Biochemist: How does a small protein cover a helical surface where methionines, leucines and phenylalanines lie among glutamines and lysines? That is the problem posed by this YbaB/EbfC family DNA-binding protein from Aquificota.

The target: MNIFQMMKQLKSLQDMVKNFKEDLEKEIITYEDETCKLVANAAGKLLEIKIKTSDCKDLEEKLLKAFEELHKLTKERVKEKMDNSLLGGFGF

The starting 90-residue minibinder: NNKEYILVLLTVDKDGNVVKADSMFVRDGDVVDFDPIPGTEVQIFLIDLDIWEVVSADYMTEEDLEKGEVVVDLYDADGNYLATRTFILN

Structure prediction before any mutation:
């Protein structure tokens, strides 16, 4: 075990995570259904909420489902980028 | 709460070169496929997906490989303990 060597890799990984997050912030994810439109970046920041209905009775349940779908789409995008981008700085 | 992280496994040779890197989404208790390279050291890192920071850094031991299990402690940027997470090696 070489603590100096691990600290070198940790610093490199922290920098790569920062760059990876910045790249994800450029990726736009949109979910839309008949109730709402949600827009976020792939790093998880919500950018827009548009409510398309004036009927609030089931709105909370429908929004929870919409956020779940947005989260799923976001995770799929992160997975695609992770394989290509996150570890590229280690020279593979 | 079953929070998700990115697990990074760096395989490092005796000269300090990273010769293999693996990354995957994990939750506590997940089974992780890992193919060790003889004569190398494995460094373990976790990335928190809410704050996008490394919250754990550790080494994989011979005991971990024999048990088929890795236990890591997570810390915030100030060094405060956050949690312990366990992964099953396959």
């Amino acid at each position: 075990m070489n603590i100096f060597q691990m600290m070198k890799q940790l610093k490199s990984l922290q920098d790569m995570v920062k760059n990876f997050k910045e790249d994800l912030e450029k990726e736009i994810i949109t979910y839309e259904d008949e109730t709402c439109k949600l827009v976020a970046n792939a790093a998880g920041k919500l950018l827009e909420i548009k409510i398309k209905t004036s009927d609030c009775k089931d709105l909370e349940e429908k929004l929870l489902k919409a956020f779940e779908e947005l989260h799923k789409l976001t995770k799929e995008r992160v997975k695609e980028k992770m394989d290509n981008s996150l570890l590229g700085g280690f020279g593979f | 709460n079953n929070k998700e992280y990115i697990l990074v496994l760096l395989t490092v040779d005796k000269d300090g070169n990273v010769v293999k890197a693996d990354s995957m989404f994990v939750r506590d208790g997940d089974v992780v496929d890992f193919d060790p390279i003889p004569g190398t050291e494995v460094q373990i890192f976790l990335i928190d997906l809410d704050i996008w920071e490394v919250v754990s850094a550790d080494y994989m031991t011979e005991e971990d490989l024999e048990k088929g299990e890795v236990v890591v402690d997570l810390y915030d940027a100030d060094g405060n303990y956050l949690a312990t997470r366990t992964f099953i090696l396959n």

Structural biologist: The binder approaches it mainly with beta strands. All structures and binding changes here are computed from predicted interfaces, not measured.

Biochemist: The first trial changes the binder's strand 1 with p.Leu10Val + p.Val12Leu. What happens?

Structural biologist: Binder Leu10 lies against target Gln9 and Phe90, while Val12 grazes target Gln5. The predicted effect is neutral, so the starting design stays. Val10 keeps only Phe90, and Leu12 skims Gln5 and Gln9. Gains and losses elsewhere may cancel.

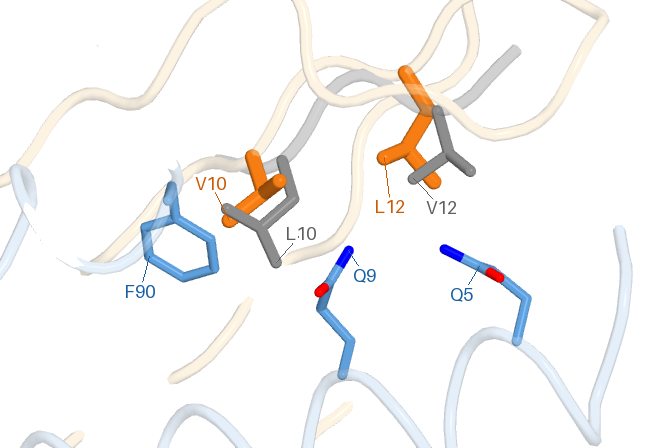
The changes p.Leu10Val + p.Val12Leu, with old side chains gray, new ones orange, and target Gln5, Gln9 and Phe90 blue. Dashes in these pictures mark polar contacts in a single prediction; some don't hold up in repeat predictions, and the text doesn't count them.

Biochemist: What about p.Phe45Val + p.Ile47Tyr on strand 4?

Structural biologist: Phe45 covers target Met6, Gln9, Leu10 and Leu13, and Ile47 meets target Val17. The modelled interface deteriorates sharply. The binder shifts, with Val45 retaining only Leu13 and Tyr47 reaching target Val78 and Met82. Moving the aromatic bulk along the strand probably spoils the fit.

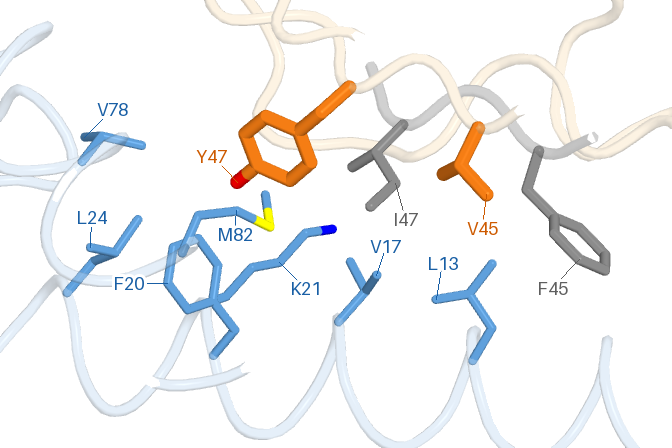
The changes p.Phe45Val + p.Ile47Tyr near target Leu13, Val17, Val78 and Met82.

Biochemist: And p.Lys20Arg + p.Tyr59Phe?

Structural biologist: Lys20, on strand 2, brushes target Phe92. Tyr59, on strand 5, contacts target Met1 and Met6 and hydrogen-bonds to the Asn2 backbone. The predicted effect is positive, and both changes carry forward. Arg20 remains peripheral, while Phe59 nestles against target Met1, Asn2, Ile3 and Met6. Shedding the hydroxyl may suit this largely nonpolar patch, though neither change is tested alone.

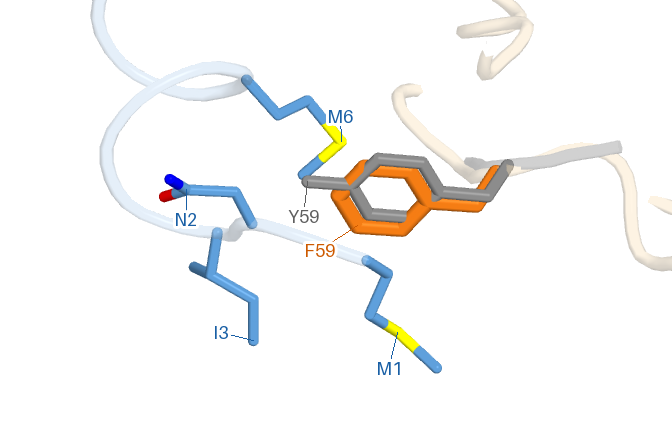
The change p.Tyr59Phe beside target Met1, Asn2, Ile3 and Met6.

Biochemist: How does p.Val54Ile + p.Asp58Ser on strand 5 compare with that?

Structural biologist: Val54 sits against target Leu10, Leu13 and Gln14, and Asp58 hardly reaches target Met6. The modelled interface holds steady, and neither change is kept. Both replacements have the same partners as before, suggesting that these positions have some latitude.

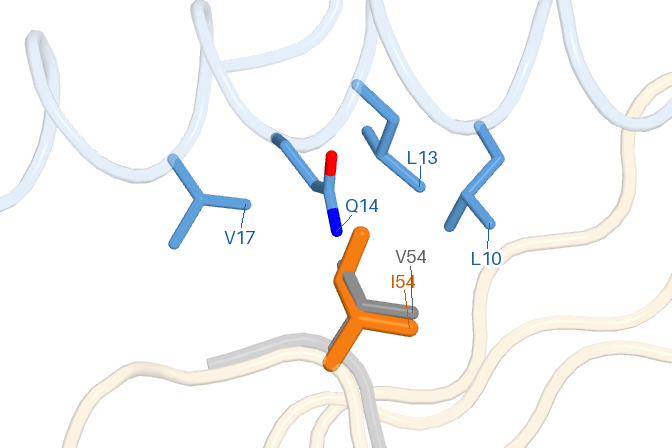
The change p.Val54Ile with target Leu10, Leu13, Gln14 and Val17.

Biochemist: What comes of p.Phe25Leu + p.Phe45Tyr + p.Ala57Leu?

Structural biologist: Phe25, on strand 2, rests on target Val78, Lys79 and Met82. Phe45 spans target Met6, Gln9, Leu10 and Leu13, sharing Met6 and Leu10 with Ala57 on binder strand 5. The predicted effect is strongly negative. No reliable binding arrangement emerges, so crowding by the added hydroxyl and the larger residue 57 is only a guess.

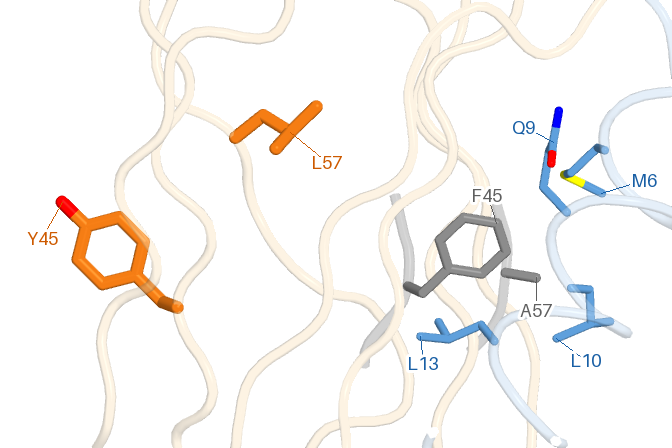
The changes p.Phe45Tyr + p.Ala57Leu, overlaid on the earlier pose, with target Met6, Gln9, Leu10 and Leu13.

Biochemist: And the trial with p.Ser23Ala + p.Val54Ile + p.Arg85Gln?

Structural biologist: Ser23, on strand 2, meets target Met82 and Leu87, and Val54 meets target Leu10, Leu13 and Gln14. Arg85, on strand 7, has no lasting contact. The modelled interface improves, making this the best design so far. All three positions keep the same contacts or lack of them, which leaves the gain unexplained. Alanine may suit its greasy neighbors better than serine, but that change is not isolated.

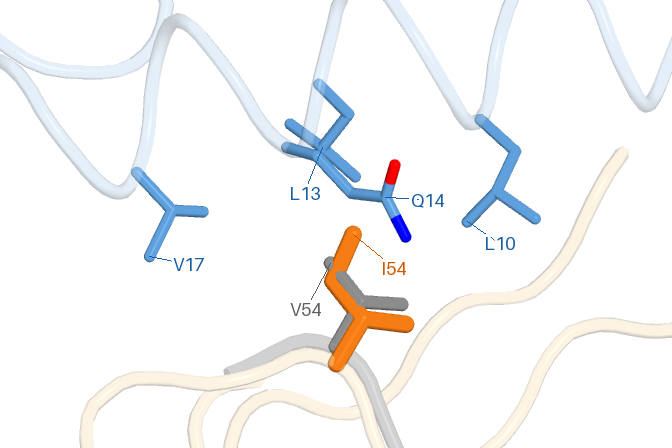
The change p.Val54Ile facing target Leu10, Leu13, Gln14 and Val17.

Biochemist: What does p.Glu4Trp + p.Ile47Val + p.Trp52Gln do?

Structural biologist: Loop residue Glu4 forms a salt bridge with target Lys75, and Ile47 touches target Val17. Trp52, on strand 5, lies among target Val17, Phe20, Lys21, Leu24 and Ala43, hydrogen-bonding to the Ala43 backbone. The modelled interface deteriorates greatly. Trp4 trades the salt bridge for contact with target His71, and Val47 keeps Val17. Gln52 touches Lys21 and bonds to the target's Lys18 backbone, probably a poor substitute for the broad indole ring.

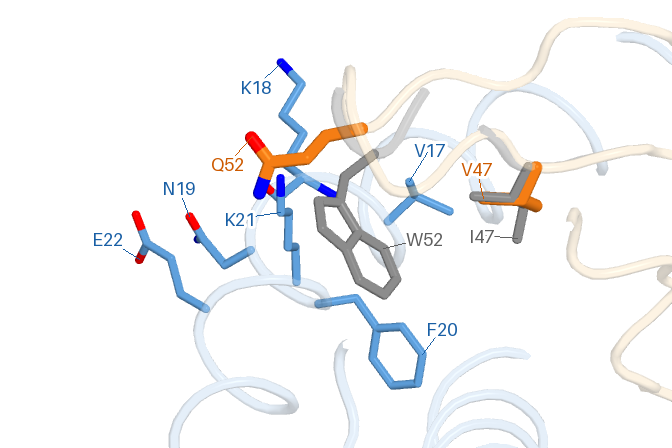
The changes p.Ile47Val + p.Trp52Gln, with the old binder overlaid on the new pose, near target Val17, Lys18, Phe20 and Lys21.

Biochemist: How about p.Arg27Lys + p.Gln43Met + p.Ile54Val?

Structural biologist: Loop residue Arg27 has no steady partner. Gln43, on strand 4, contacts target Met6 and Gln9, and Ile54 contacts target Leu10, Leu13 and Gln14. The predicted effect is neutral, so nothing is adopted. Lys27 stays free, Met43 adds target Gln5, and Val54 keeps the same neighbors. Valine and isoleucine again look interchangeable there.

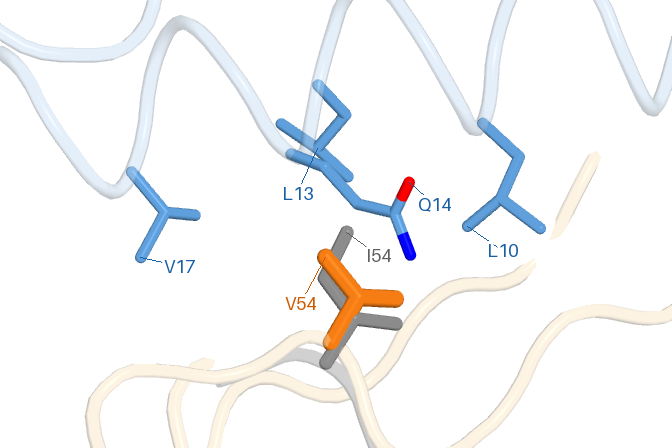
The change p.Ile54Val beside target Leu10, Leu13, Gln14 and Val17.

Biochemist: And p.Ile6Ala + p.Ile54Leu + p.Phe59Arg?

Structural biologist: Ile6, on strand 1, leans on target Met82. Ile54 has the partners just named, and Phe59 covers target Met1, Asn2, Ile3 and Met6. This trial has a large negative predicted effect. Leu54 preserves its contacts, but Ala6 scarcely reaches Met82 and Arg59 retains only Met6. Lost nonpolar packing at both sites is the likely cost.

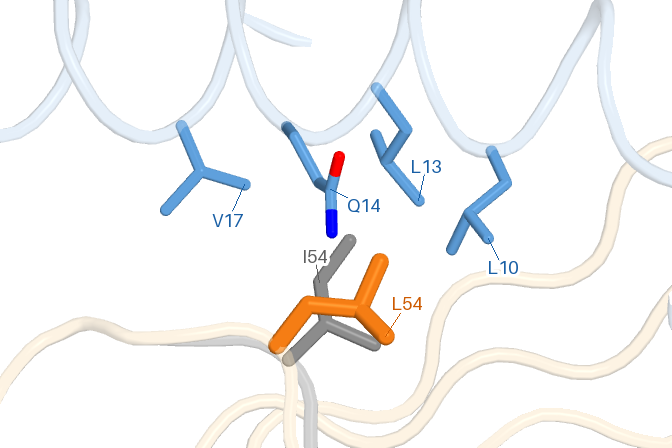
The change p.Ile54Leu with target Leu10, Leu13, Gln14 and Val17.

Biochemist: What follows from p.Gly16Pro + p.Arg20Tyr?

Structural biologist: The backbone of loop residue Gly16 hydrogen-bonds to target Gln5, and Arg20 grazes target Phe92. The modelled interface deteriorates. Pro16 loses that bond, Tyr20 finds no stable partner, and binder Val18 lets go of target Gln9, Phe90 and Phe92. Proline, rigid and lacking an amide hydrogen, may reshape the loop.

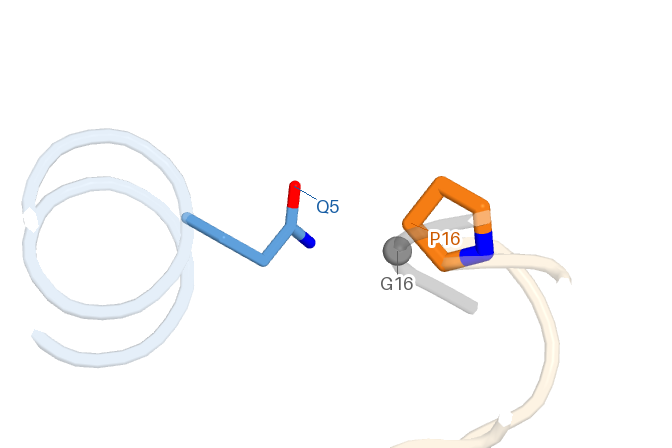
The change p.Gly16Pro near target Gln5.

Biochemist: What about p.Leu10Val + p.Val18Leu + p.Trp52Gly?

Structural biologist: Binder Leu10 and Val18 share target Gln9 and Phe90, with Val18 also on Phe92. Trp52 occupies the patch around target Val17, Phe20 and Leu24. The predicted effect is heavily negative. Val10 and Leu18 both lose Gln9, and Gly52 makes only glancing contact. Binder Leu49 picks up Phe20 and Leu24, but apparently cannot replace the ring.

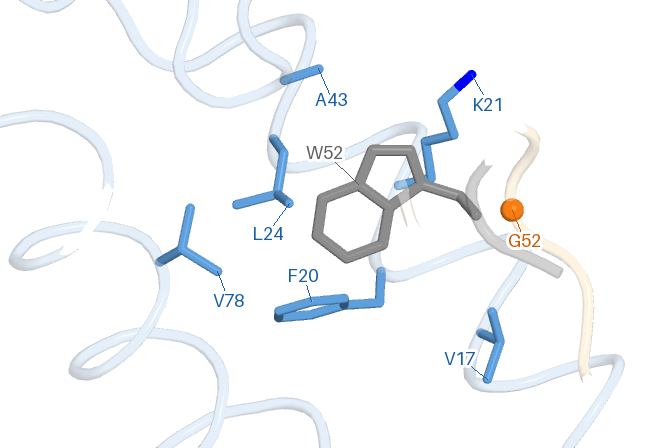
The change p.Trp52Gly amid target Val17, Phe20, Lys21, Leu24 and Ala43.

Biochemist: And p.Leu10Val + p.Ala21Met?

Structural biologist: Binder Leu10 touches target Gln9 and Phe90, while Ala21, on strand 2, touches target Leu87 and Phe92. The modelled interface deteriorates severely. Met21 meets Leu87 and Phe90, and Val10 loses steady contact. Since Val10 was tolerated in the first trial, albeit in another background, I suspect that methionine is too bulky here.

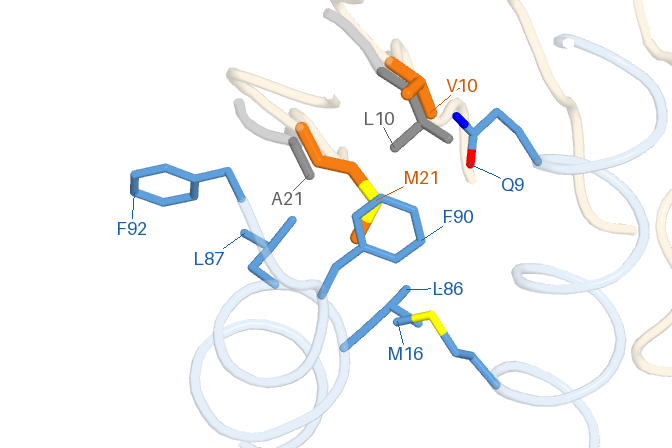
The changes p.Leu10Val + p.Ala21Met near target Gln9, Leu87, Phe90 and Phe92.

Biochemist: How does p.Phe25Tyr + p.Phe59Tyr fare?

Structural biologist: Phe25 lies on target Lys75, Val78, Lys79 and Met82, and Phe59 on target Met1, Asn2, Ile3 and Met6. The predicted effect is neutral, and the phenylalanines stay. Tyr25 keeps its partners, while Tyr59 keeps Met1 and Met6. The rings seem to matter more than the hydroxyls, which cautions against crediting Phe59 alone for the earlier gain.

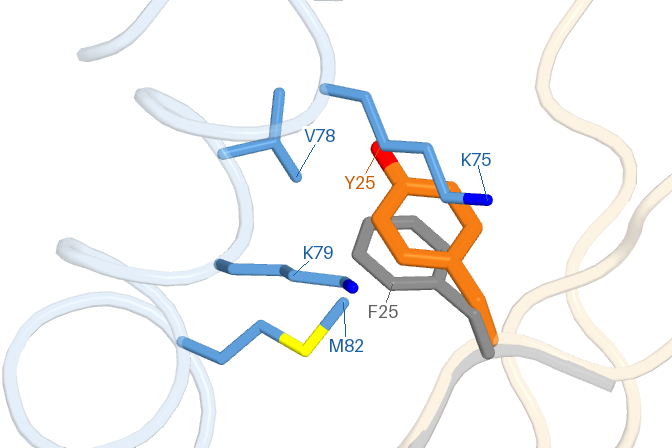
The change p.Phe25Tyr against target Lys75, Val78, Lys79 and Met82.

Biochemist: What happens with p.Leu10Arg + p.Ala21Gly + p.Ala23Asp?

Structural biologist: Binder Leu10 contacts target Gln9 and Phe90, and the two alanines together cover target Met82, Leu87 and Phe92. The predicted effect is strongly negative. The binder cannot be placed with confidence. Charges facing nonpolar residues could be responsible, as could glycine loosening the strand.

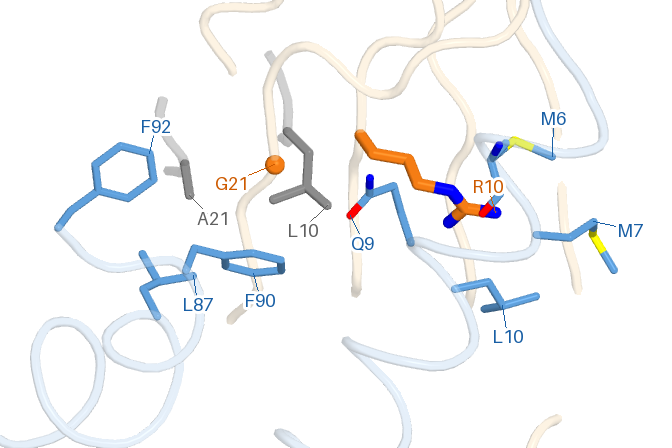
The changes p.Leu10Arg + p.Ala21Gly, overlaid on the earlier pose, with target Gln9, Leu87, Phe90 and Phe92.

Biochemist: And p.Glu4Asp + p.Leu10Asn?

Structural biologist: Glu4 pairs with target Lys75, and binder Leu10 rests on target Gln9 and Phe90. The modelled interface deteriorates drastically, leaving no trustworthy geometry to inspect. Aspartate may be too short for the salt bridge, and asparagine too polar for Phe90.

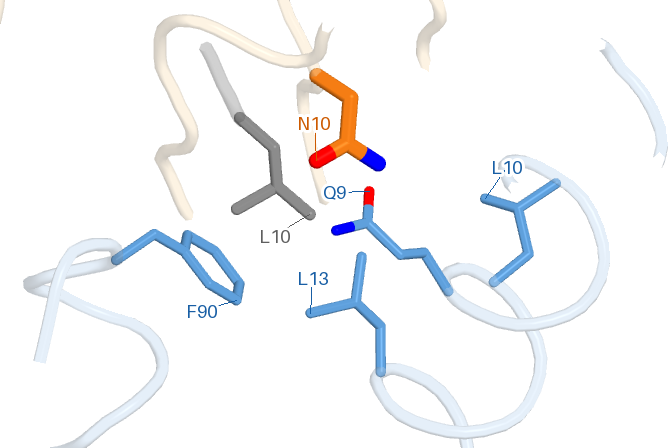
The change p.Leu10Asn with target Gln9, Leu10, Leu13 and Phe90.

Biochemist: What of p.Ile6Lys + p.Glu41Lys + p.Trp52Tyr?

Structural biologist: Ile6 meets target Met82, and Glu41, on strand 4, touches target Met1 and bonds to its backbone. Trp52 covers the target's Phe20 patch and bonds to the Ala43 backbone. The predicted effect is negative, and large. The lysines still touch their methionines, but both hydrogen bonds disappear and Tyr52 misses Phe20. Binder Glu4 switches its salt bridge to target Lys79. Both the added positive charge and the smaller ring may contribute.

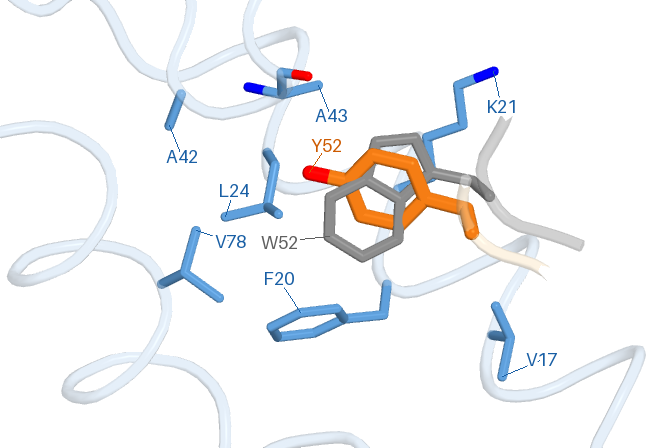
The change p.Trp52Tyr amid target Val17, Phe20, Lys21, Leu24 and Ala43.

Biochemist: Which design comes out best overall?

Structural biologist: The one carrying p.Lys20Arg + p.Ser23Ala + p.Val54Ile + p.Tyr59Phe + p.Arg85Gln, whose confidently modelled interface improves on the start.

Its sequence: NNKEYILVLLTVDKDGNVVRADAMFVRDGDVVDFDPIPGTEVQIFLIDLDIWEIVSADFMTEEDLEKGEVVVDLYDADGNYLATQTFILN

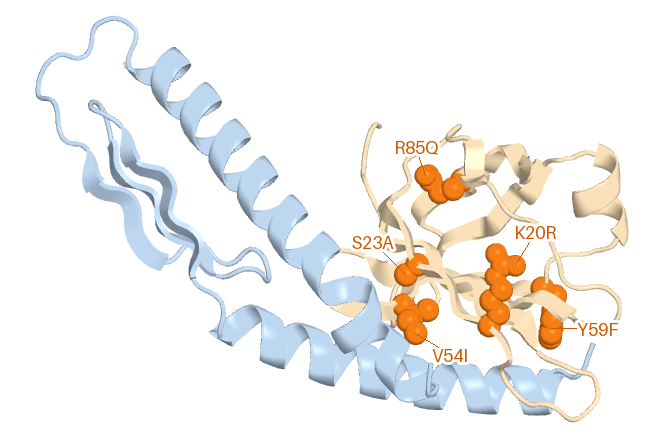
The final complex, with the target pale blue, the binder pale orange and side chains that differ from the start as orange spheres.

Biochemist: So what does this target want from a binder?

Structural biologist: The predictions favor a broad nonpolar face with polar contacts at its edges, though grouped changes make each residue's role an inference. Aromatic rings appear to carry the interface: binder Trp52 by target Phe20 and Ala43, Phe45 by target Met6, Leu10 and Leu13, and phenylalanine or tyrosine at binder positions 25 and 59, by target Met82 and Met1 respectively.

Around those rings, they favor aliphatic side chains at binder positions 6, 10, 18 and 47, valine or isoleucine at 54, and small alanines at 21 and 23 against target Leu87. Binder Glu4, Gly16 and Glu41 supply polar links to target Lys75, Gln5 and Met1. They disfavor shrinking the rings, enlarging binder Ala21, stiffening the Gly16 loop with proline, and putting charged or strongly polar groups in place of the nonpolar contacts.